Design review of a nanobody against a RelE/ParE family toxin

The starting design was a 114-residue nanobody modelled with all three CDR loops against a largely helical face of a bacterial type II toxin-antitoxin system toxin of the RelE/ParE family. All structures and binding outcomes here were computed, and none was measured.

Target: MFRCTEIGTIGCQGRDCVTGKIVRVLFYRTANGREPVKEWLLSLSKDDRSLIGTDLKTVEYGWPLGMPLVRGFSGKANSDLWEVRSDLSGGRIARVIFTMFRGDMVLLNGFIKKTQRTPDQELKKARDRKKDLV

Starting nanobody: QVQLVESGGGLVQVGGSLRLSCVVSGSIPSHYNMGWYRQAPGKRREMVADIMGRGRKLYAGSVKGRFTISRDNAKKTSYLQMNNVKPEDTGVYYCRLISLDLYWGQGTQVTVSS

The two are predicted to dock like this:
């Protein structure tokens, strides 16, 4: 099924030409074949999952993006890490930390907190998982 | 399915203002993000502004401070208020809705004249 508008599809080449995606979302997989971010998303309420999924899809079609939707991290240890920030009910903010790998958006860690700062342990988890790619 | 209809395009003088509207109809998802993109002749389509379902707004650097995106969920409408327009704002402006799928409108022409 062709989803691109006739006006916006001229010169559409390569990956996702039919859908207009800039990047694809992939889930990080552990050595045991688990996909922790996918499992986390499936554990959420339908509304929370839908809000986060809509924002992730917005990044798929609009990458690169910045604040307030997408944030990068400072420091060489956090090179090539970003997070998608989704507003949920009750003042909660979902964060999905990702990296770009071979032209795709690989989701490394997901969590929900009311605070604005990303906890160091969540960043460390994403860094460790990034090292597993390749 | 979802349909998007843009309106409000036309000719505007440099420094002037114009308001674009995008009305959403059809099988509208419960959560969706809206956006405005534009394409000048010979150039790629570029993001102008996005508005998330819960109100966060995102702007291209070239329009920040001049353009304002908004949405009226009861009317299922997104607006792009274009103030202090410049010649480089000339192009076809497309409304975009994103949820499970991506939908584009047909586009509305904006021409900035001196």
């Amino acid at each position: 099924m062709f989803r691109c508008t006739e006006i916006g599809t001229i010169g559409c080449q390569g990956r996702d030409c039919v859908t207009g995606k800039i990047v694809r979302v992939l889930f990080y997989r552990t050595a045991n074949g688990r996909e922790p971010v996918k499992e986390w998303l499936l554990s959420l309420s339908k509304d929370d999952r839908s809000l986060i999924g809509t924002d992730l899809k917005t990044v798929e079609y609009g990458w690169p993006l910045g604040m307030p939707l997408v944030r990068g991290f400072s420091g060489k240890a956090n090179s090539d890490l970003w997070e998608v920030r989704s507003d949920l009910s009750g003042g909660r903010i979902a964060r999905v930390i990702f990296t770009m790998f071979r032209g795709d958006m690989v989701l490394l860690n997901g969590f929900i907190k009311k605070t604005q700062r990303t906890p160091d342990q969540e960043l460390k988890k994403a860094r460790d998982r990034k090292k597993d790619l390749v | 399915q979802v349909q998007l209809v843009e309106s409000g395009g036309g000719l505007v003088q440099v420094g002037g203002s114009l308001r674009l509207s995008c009305v959403v109809s059809g099988s509208i998802p419960s959560h969706y993000n809206m956006g405005w993109y534009r394409q000048a002749p010979g150039k790629r389509r570029e993001m102008v502004a996005d508005i998330m379902g819960r109100g966060r707004k995102l702007y291209a650097g070239s329009v920040k401070g001049r353009f304002t995106i908004s949405r009226d969920n009861a009317k299922k409408t997104s607006y792009l208020q274009m103030n202090n327009v410049k010649p480089e704002d000339t192009g076809v402006y497309y409304c975009r809705l994103i949820s499970l799928d991506l939908y584009w409108g047909q586009g509305t022409q904006v021409t900035v004249s001196s």

Residues are numbered sequentially along each chain, without an antibody numbering scheme. In CDR1, His31 rested on target Leu51, while Asn33 lay against target Thr54 and hydrogen bonded to Asp55 and Thr58. CDR2 covered the target's Leu65, Pro68, Leu69, Asp87 and Leu88, with binder Arg56 forming a salt bridge to Asp87. CDR3 met target Lys57, Thr58 and Tyr61. Each step was compared with the template, the best design up to that point.

The first step, arginine 54 to leucine in CDR2, outperformed the starting design in silico and became the template. Leucine kept the contacts with target Asp87 and Leu88 and added Leu51 as the pose shifted. A nonpolar side chain plausibly suited the space between two target leucines.

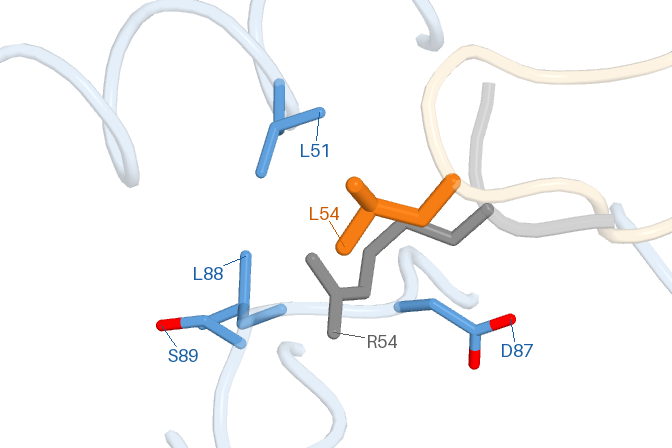
Arginine 54 to leucine near target Leu51, Asp87 and Leu88, with the old side chain gray, the new one orange and target residues blue. Dashes in these pictures mark polar contacts in a single prediction; only those that persist from model to model count as bonds in the text.

Replacing arginine 56 with proline, also in CDR2, underperformed by a wide margin in silico. Arginine had paired with target Asp87 and hydrogen bonded to the backbone of Pro68 and Arg85, despite the latter's like charge. Proline, which can do neither, made no lasting contact, and the nanobody took a different pose.

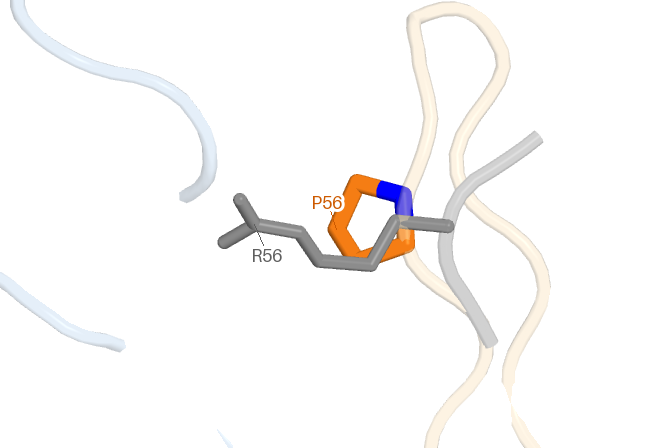
Arginine 56 to proline, with the old binder laid onto the new pose and no target residue near enough to draw.

Leucine 102 to isoleucine in CDR3 outperformed the template in silico and was carried forward. Both isomers lay against target Tyr61, so the contacts did not explain the gain, though the pose shifted.

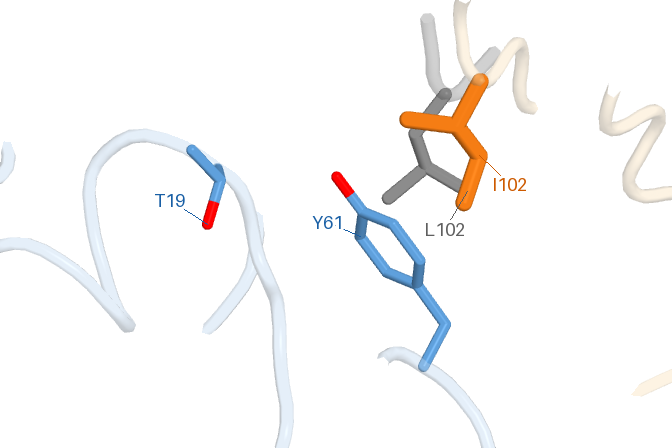
Leucine 102 to isoleucine beside target Thr19 and Tyr61.

The next step combined histidine 31 to phenylalanine, glycine 53 to serine and leucine 54 back to arginine, and matched the template in silico without replacing it. Phe31 kept histidine's contacts with target Asp47, Ser50 and Leu51 but gave up a hydrogen bond to Asp47. Ser53 only grazed Leu51. Arg54 reached the same three residues as leucine, so contact with Leu51 was not unique to leucine.

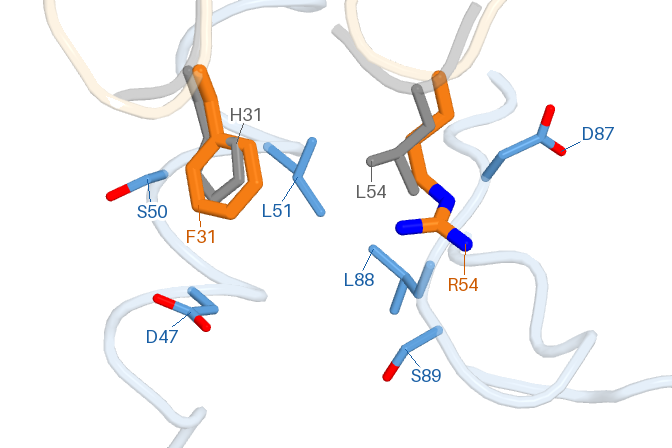
Histidine 31 to phenylalanine and leucine 54 to arginine, with target Asp47, Ser50, Leu51, Asp87 and Leu88.

Alone, histidine 31 to phenylalanine also came out level in silico and was set aside. The ring stayed on target Asp47 and Leu51, without the hydrogen bond or the Ser50 contact, suggesting that this bond was dispensable.

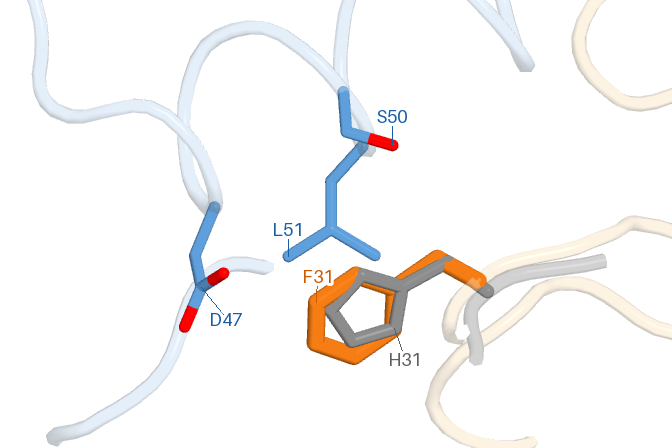
Histidine 31 to phenylalanine beside target Asp47, Ser50 and Leu51.

Together, histidine 31 to phenylalanine, asparagine 33 to threonine and isoleucine 102 back to leucine underperformed in silico. Phe31 sat as in the previous step, and Leu102 still met target Tyr61. The shorter Thr33 lost asparagine's hydrogen bonds to target Asp55 and Thr58, and the pose shifted. That loss may have mattered, but the step also undid an earlier gain at position 102.

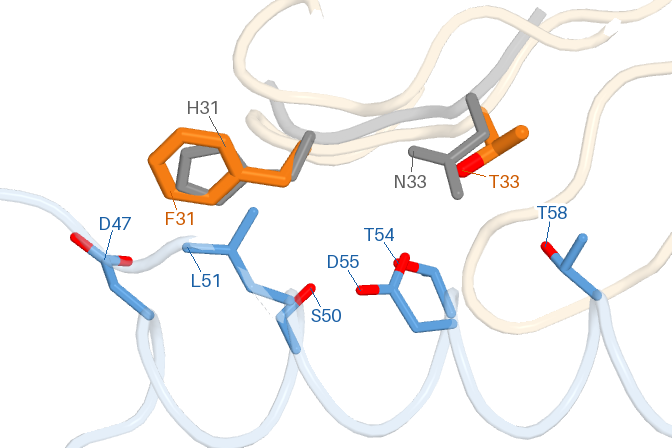
Histidine 31 to phenylalanine and asparagine 33 to threonine, with target Asp47, Leu51, Thr54, Asp55 and Thr58.

With leucine 58 changed to valine in CDR2, the design underperformed in silico. Leucine had spanned target Leu65 and Leu69, whereas valine met only Pro68. It was probably too short to cover this hydrophobic loop.

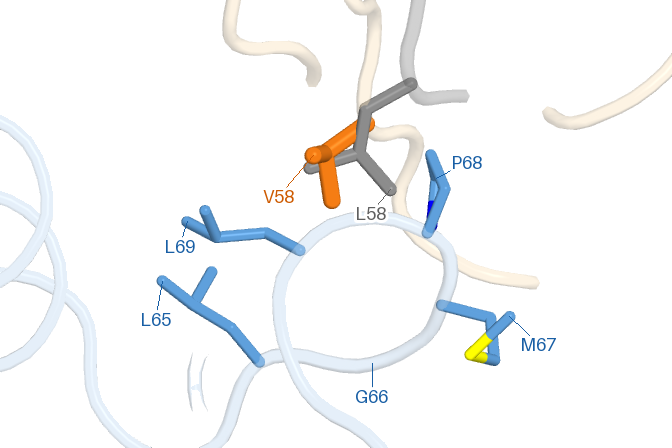
Leucine 58 to valine at the target loop from Leu65 to Leu69.

Methionine 52 to leucine in CDR2 made no clear difference in silico and was not kept. Methionine had rested on target Leu69, while leucine only brushed it and Asp55. In the shifted pose, binder Leu58 left target Leu65 and binder Ile98 left Tyr61, but framework residues Tyr37 and Arg45 engaged Tyr61, and Arg45 also bonded to the Gly20 backbone. These gains and losses may have cancelled.

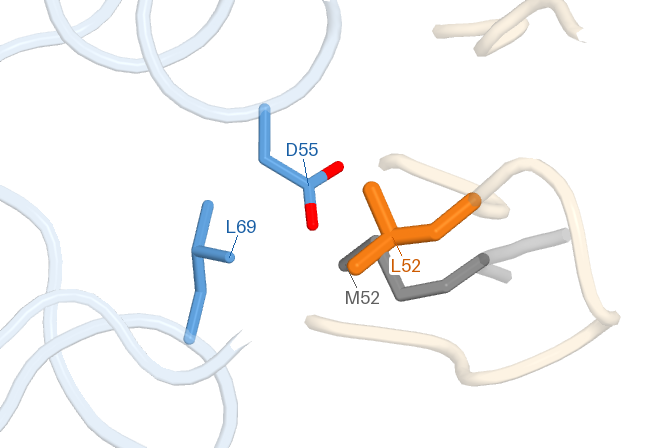
Methionine 52 to leucine near target Asp55 and Leu69.

Serine 99 to alanine in CDR3 likewise tied in silico, leaving the template unchanged. Both small residues made only glancing contact with target Thr54 and Lys57, so the hydroxyl apparently contributed little.

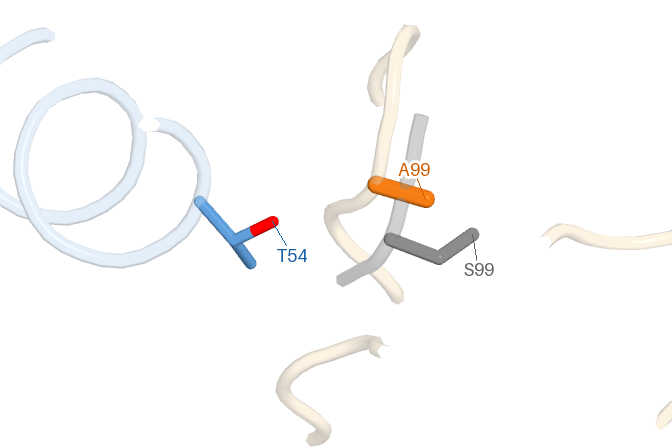
Serine 99 to alanine near target Thr54.

Changing aspartate 101 to histidine in CDR3 gave an even result in silico and was dropped. Aspartate had only skimmed target Lys57, and histidine found no steady partner. The backbone hydrogen bond from binder Leu100 to Lys57 also disappeared, at no evident cost.

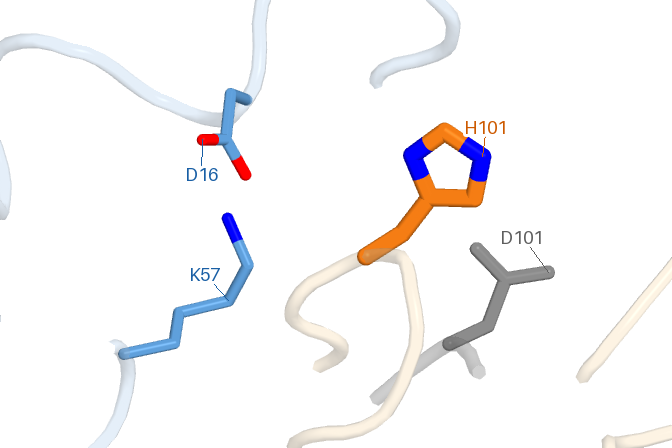
Aspartate 101 to histidine, with target Asp16 and Lys57.

Leucine 58 to phenylalanine underperformed heavily in silico. Like valine, the ring traded target Leu65 and Leu69 for Pro68, and binder Ile98 lost Tyr61. Hydrophobicity alone was evidently insufficient, and shape probably mattered.

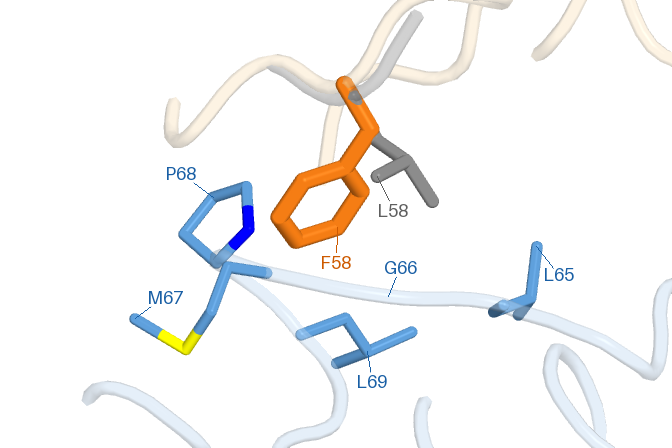
Leucine 58 to phenylalanine beside target Leu65, Pro68 and Leu69.

A step joining lysine 57 to phenylalanine, leucine 58 to tyrosine and leucine 100 to isoleucine also underperformed badly in silico. Binder position 57 still only grazed target Pro68, and position 100 kept its backbone bond to target Lys57. Tyr58 held target Leu65 and hydrogen bonded to the Gly66 backbone, but left Leu69. Binder Ile98 again lost Tyr61.

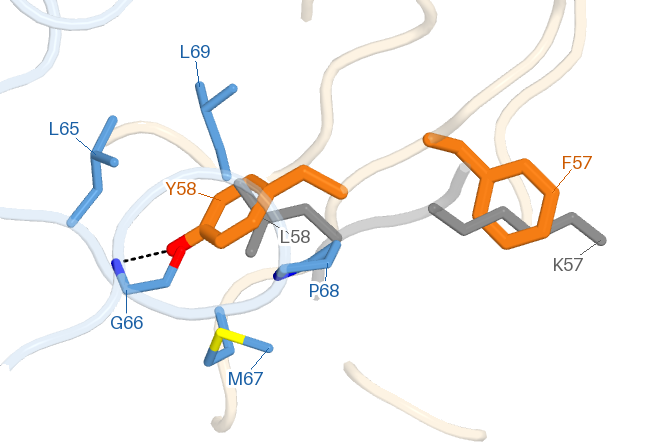
Leucine 58 to tyrosine and lysine 57 to phenylalanine at the target loop from Leu65 to Leu69.

On its own, leucine 58 to tyrosine underperformed in silico, though less severely. The ring lay on target Pro68 and Leu69, and the shifted pose parted binder Met52 from Leu69 and Ile98 from Tyr61. Its bulk may have disturbed neighboring packing, and it could account for some of the previous step's decline.

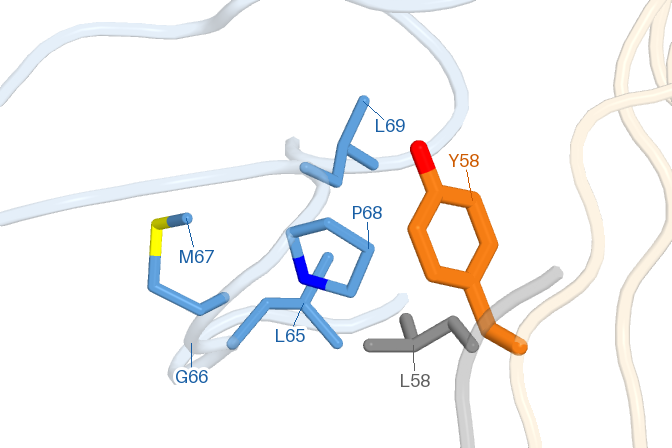
Leucine 58 to tyrosine beside target Leu65, Pro68 and Leu69.

Arginine 56 to histidine left the design underperforming sharply in silico. Histidine stayed on target Pro68, but offered Asp87 a hydrogen bond in place of the salt bridge, and the pose shifted. Taken with proline, this suggested that the site needed arginine's reach and positive charge.

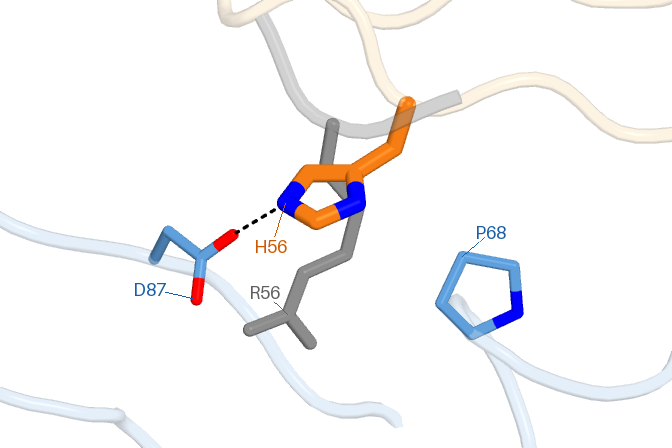
Arginine 56 to histidine beside target Pro68 and Asp87.

The combination of asparagine 33 to valine, arginine 56 to histidine and leucine 100 to asparagine greatly underperformed in silico. Val33 kept target Thr54 but could not hydrogen bond to Asp55 or Thr58. His56 touched only Pro68, and Asn100 lost the backbone bond to target Lys57 in the shifted pose. Since His56 had been very costly alone, the effects of the other two replacements remained uncertain.

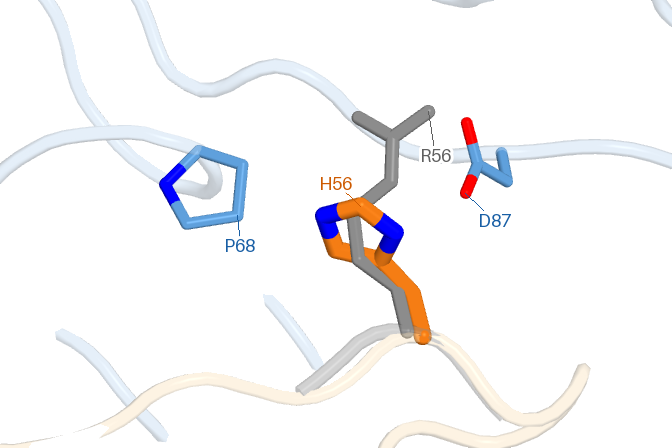
Arginine 56 to histidine, with target Pro68 and Asp87.

Histidine 31 to phenylalanine, methionine 52 to leucine and arginine 96 to histidine together outperformed the template in silico and were kept. Phe31 rested on target Asp47 and Leu51, and Leu52 brushed Asp55 and Leu69. In CDR3, Arg96 had grazed target Thr58, while His96 made no steady contact. As the pose shifted, binder Leu58 left Leu65 and Ile98 left Tyr61, but framework Tyr37 settled against target Tyr61 and hydrogen bonded to its backbone and that of Gly62. The first two replacements had been neutral singly and His96 was never tried alone, so none could be given the credit.

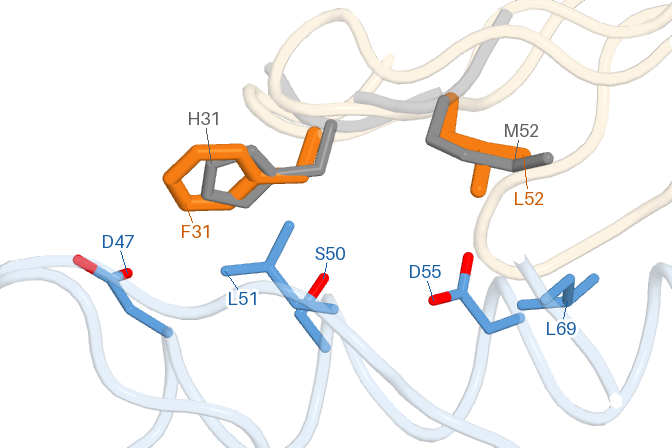
Histidine 31 to phenylalanine and methionine 52 to leucine, with target Asp47, Leu51, Asp55 and Leu69.

This design was the best overall and far outperformed the start in silico, carrying Phe31, Leu52, Leu54, His96 and Ile102.

Final nanobody: QVQLVESGGGLVQVGGSLRLSCVVSGSIPSFYNMGWYRQAPGKRREMVADILGLGRKLYAGSVKGRFTISRDNAKKTSYLQMNNVKPEDTGVYYCHLISLDIYWGQGTQVTVSS

Its confidently predicted interface extended well into the framework. Binder Gln39 and Arg45 hydrogen bonded to the target backbone between Cys12 and Gly20, Tyr94 lay against target Arg15 and Val18, and Trp104 met target Thr19 and Tyr61.

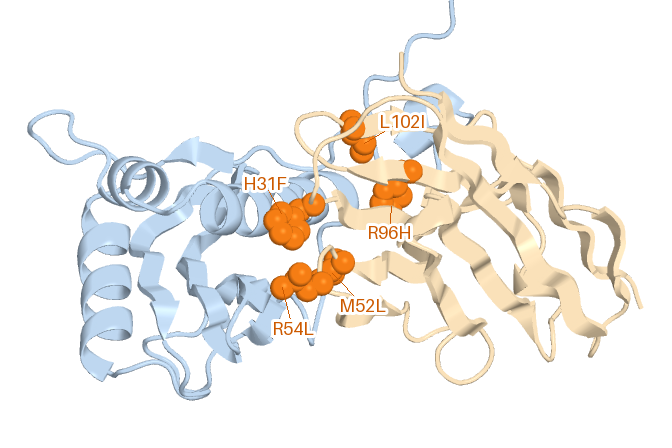
The final complex, with the target pale blue, the binder pale orange and side chains that differ from the start as orange spheres.

Against this target, the predictions most clearly favored arginine at binder position 56, paired with target Asp87, and leucine at 58, on the loop from Leu65 to Leu69. They also favored leucine at 54 by target Leu51 and Leu88, isoleucine at 102 on Tyr61, and a pose that brought the framework onto Tyr61. Asparagine at 33 appeared worth keeping for its bonds to target Asp55 and Thr58, although it was only replaced in combinations. Positions 31, 52, 99 and 101 tolerated the single changes tried. The replacements to avoid, on these predictions, were proline or histidine at 56 and valine or an aromatic ring at 58.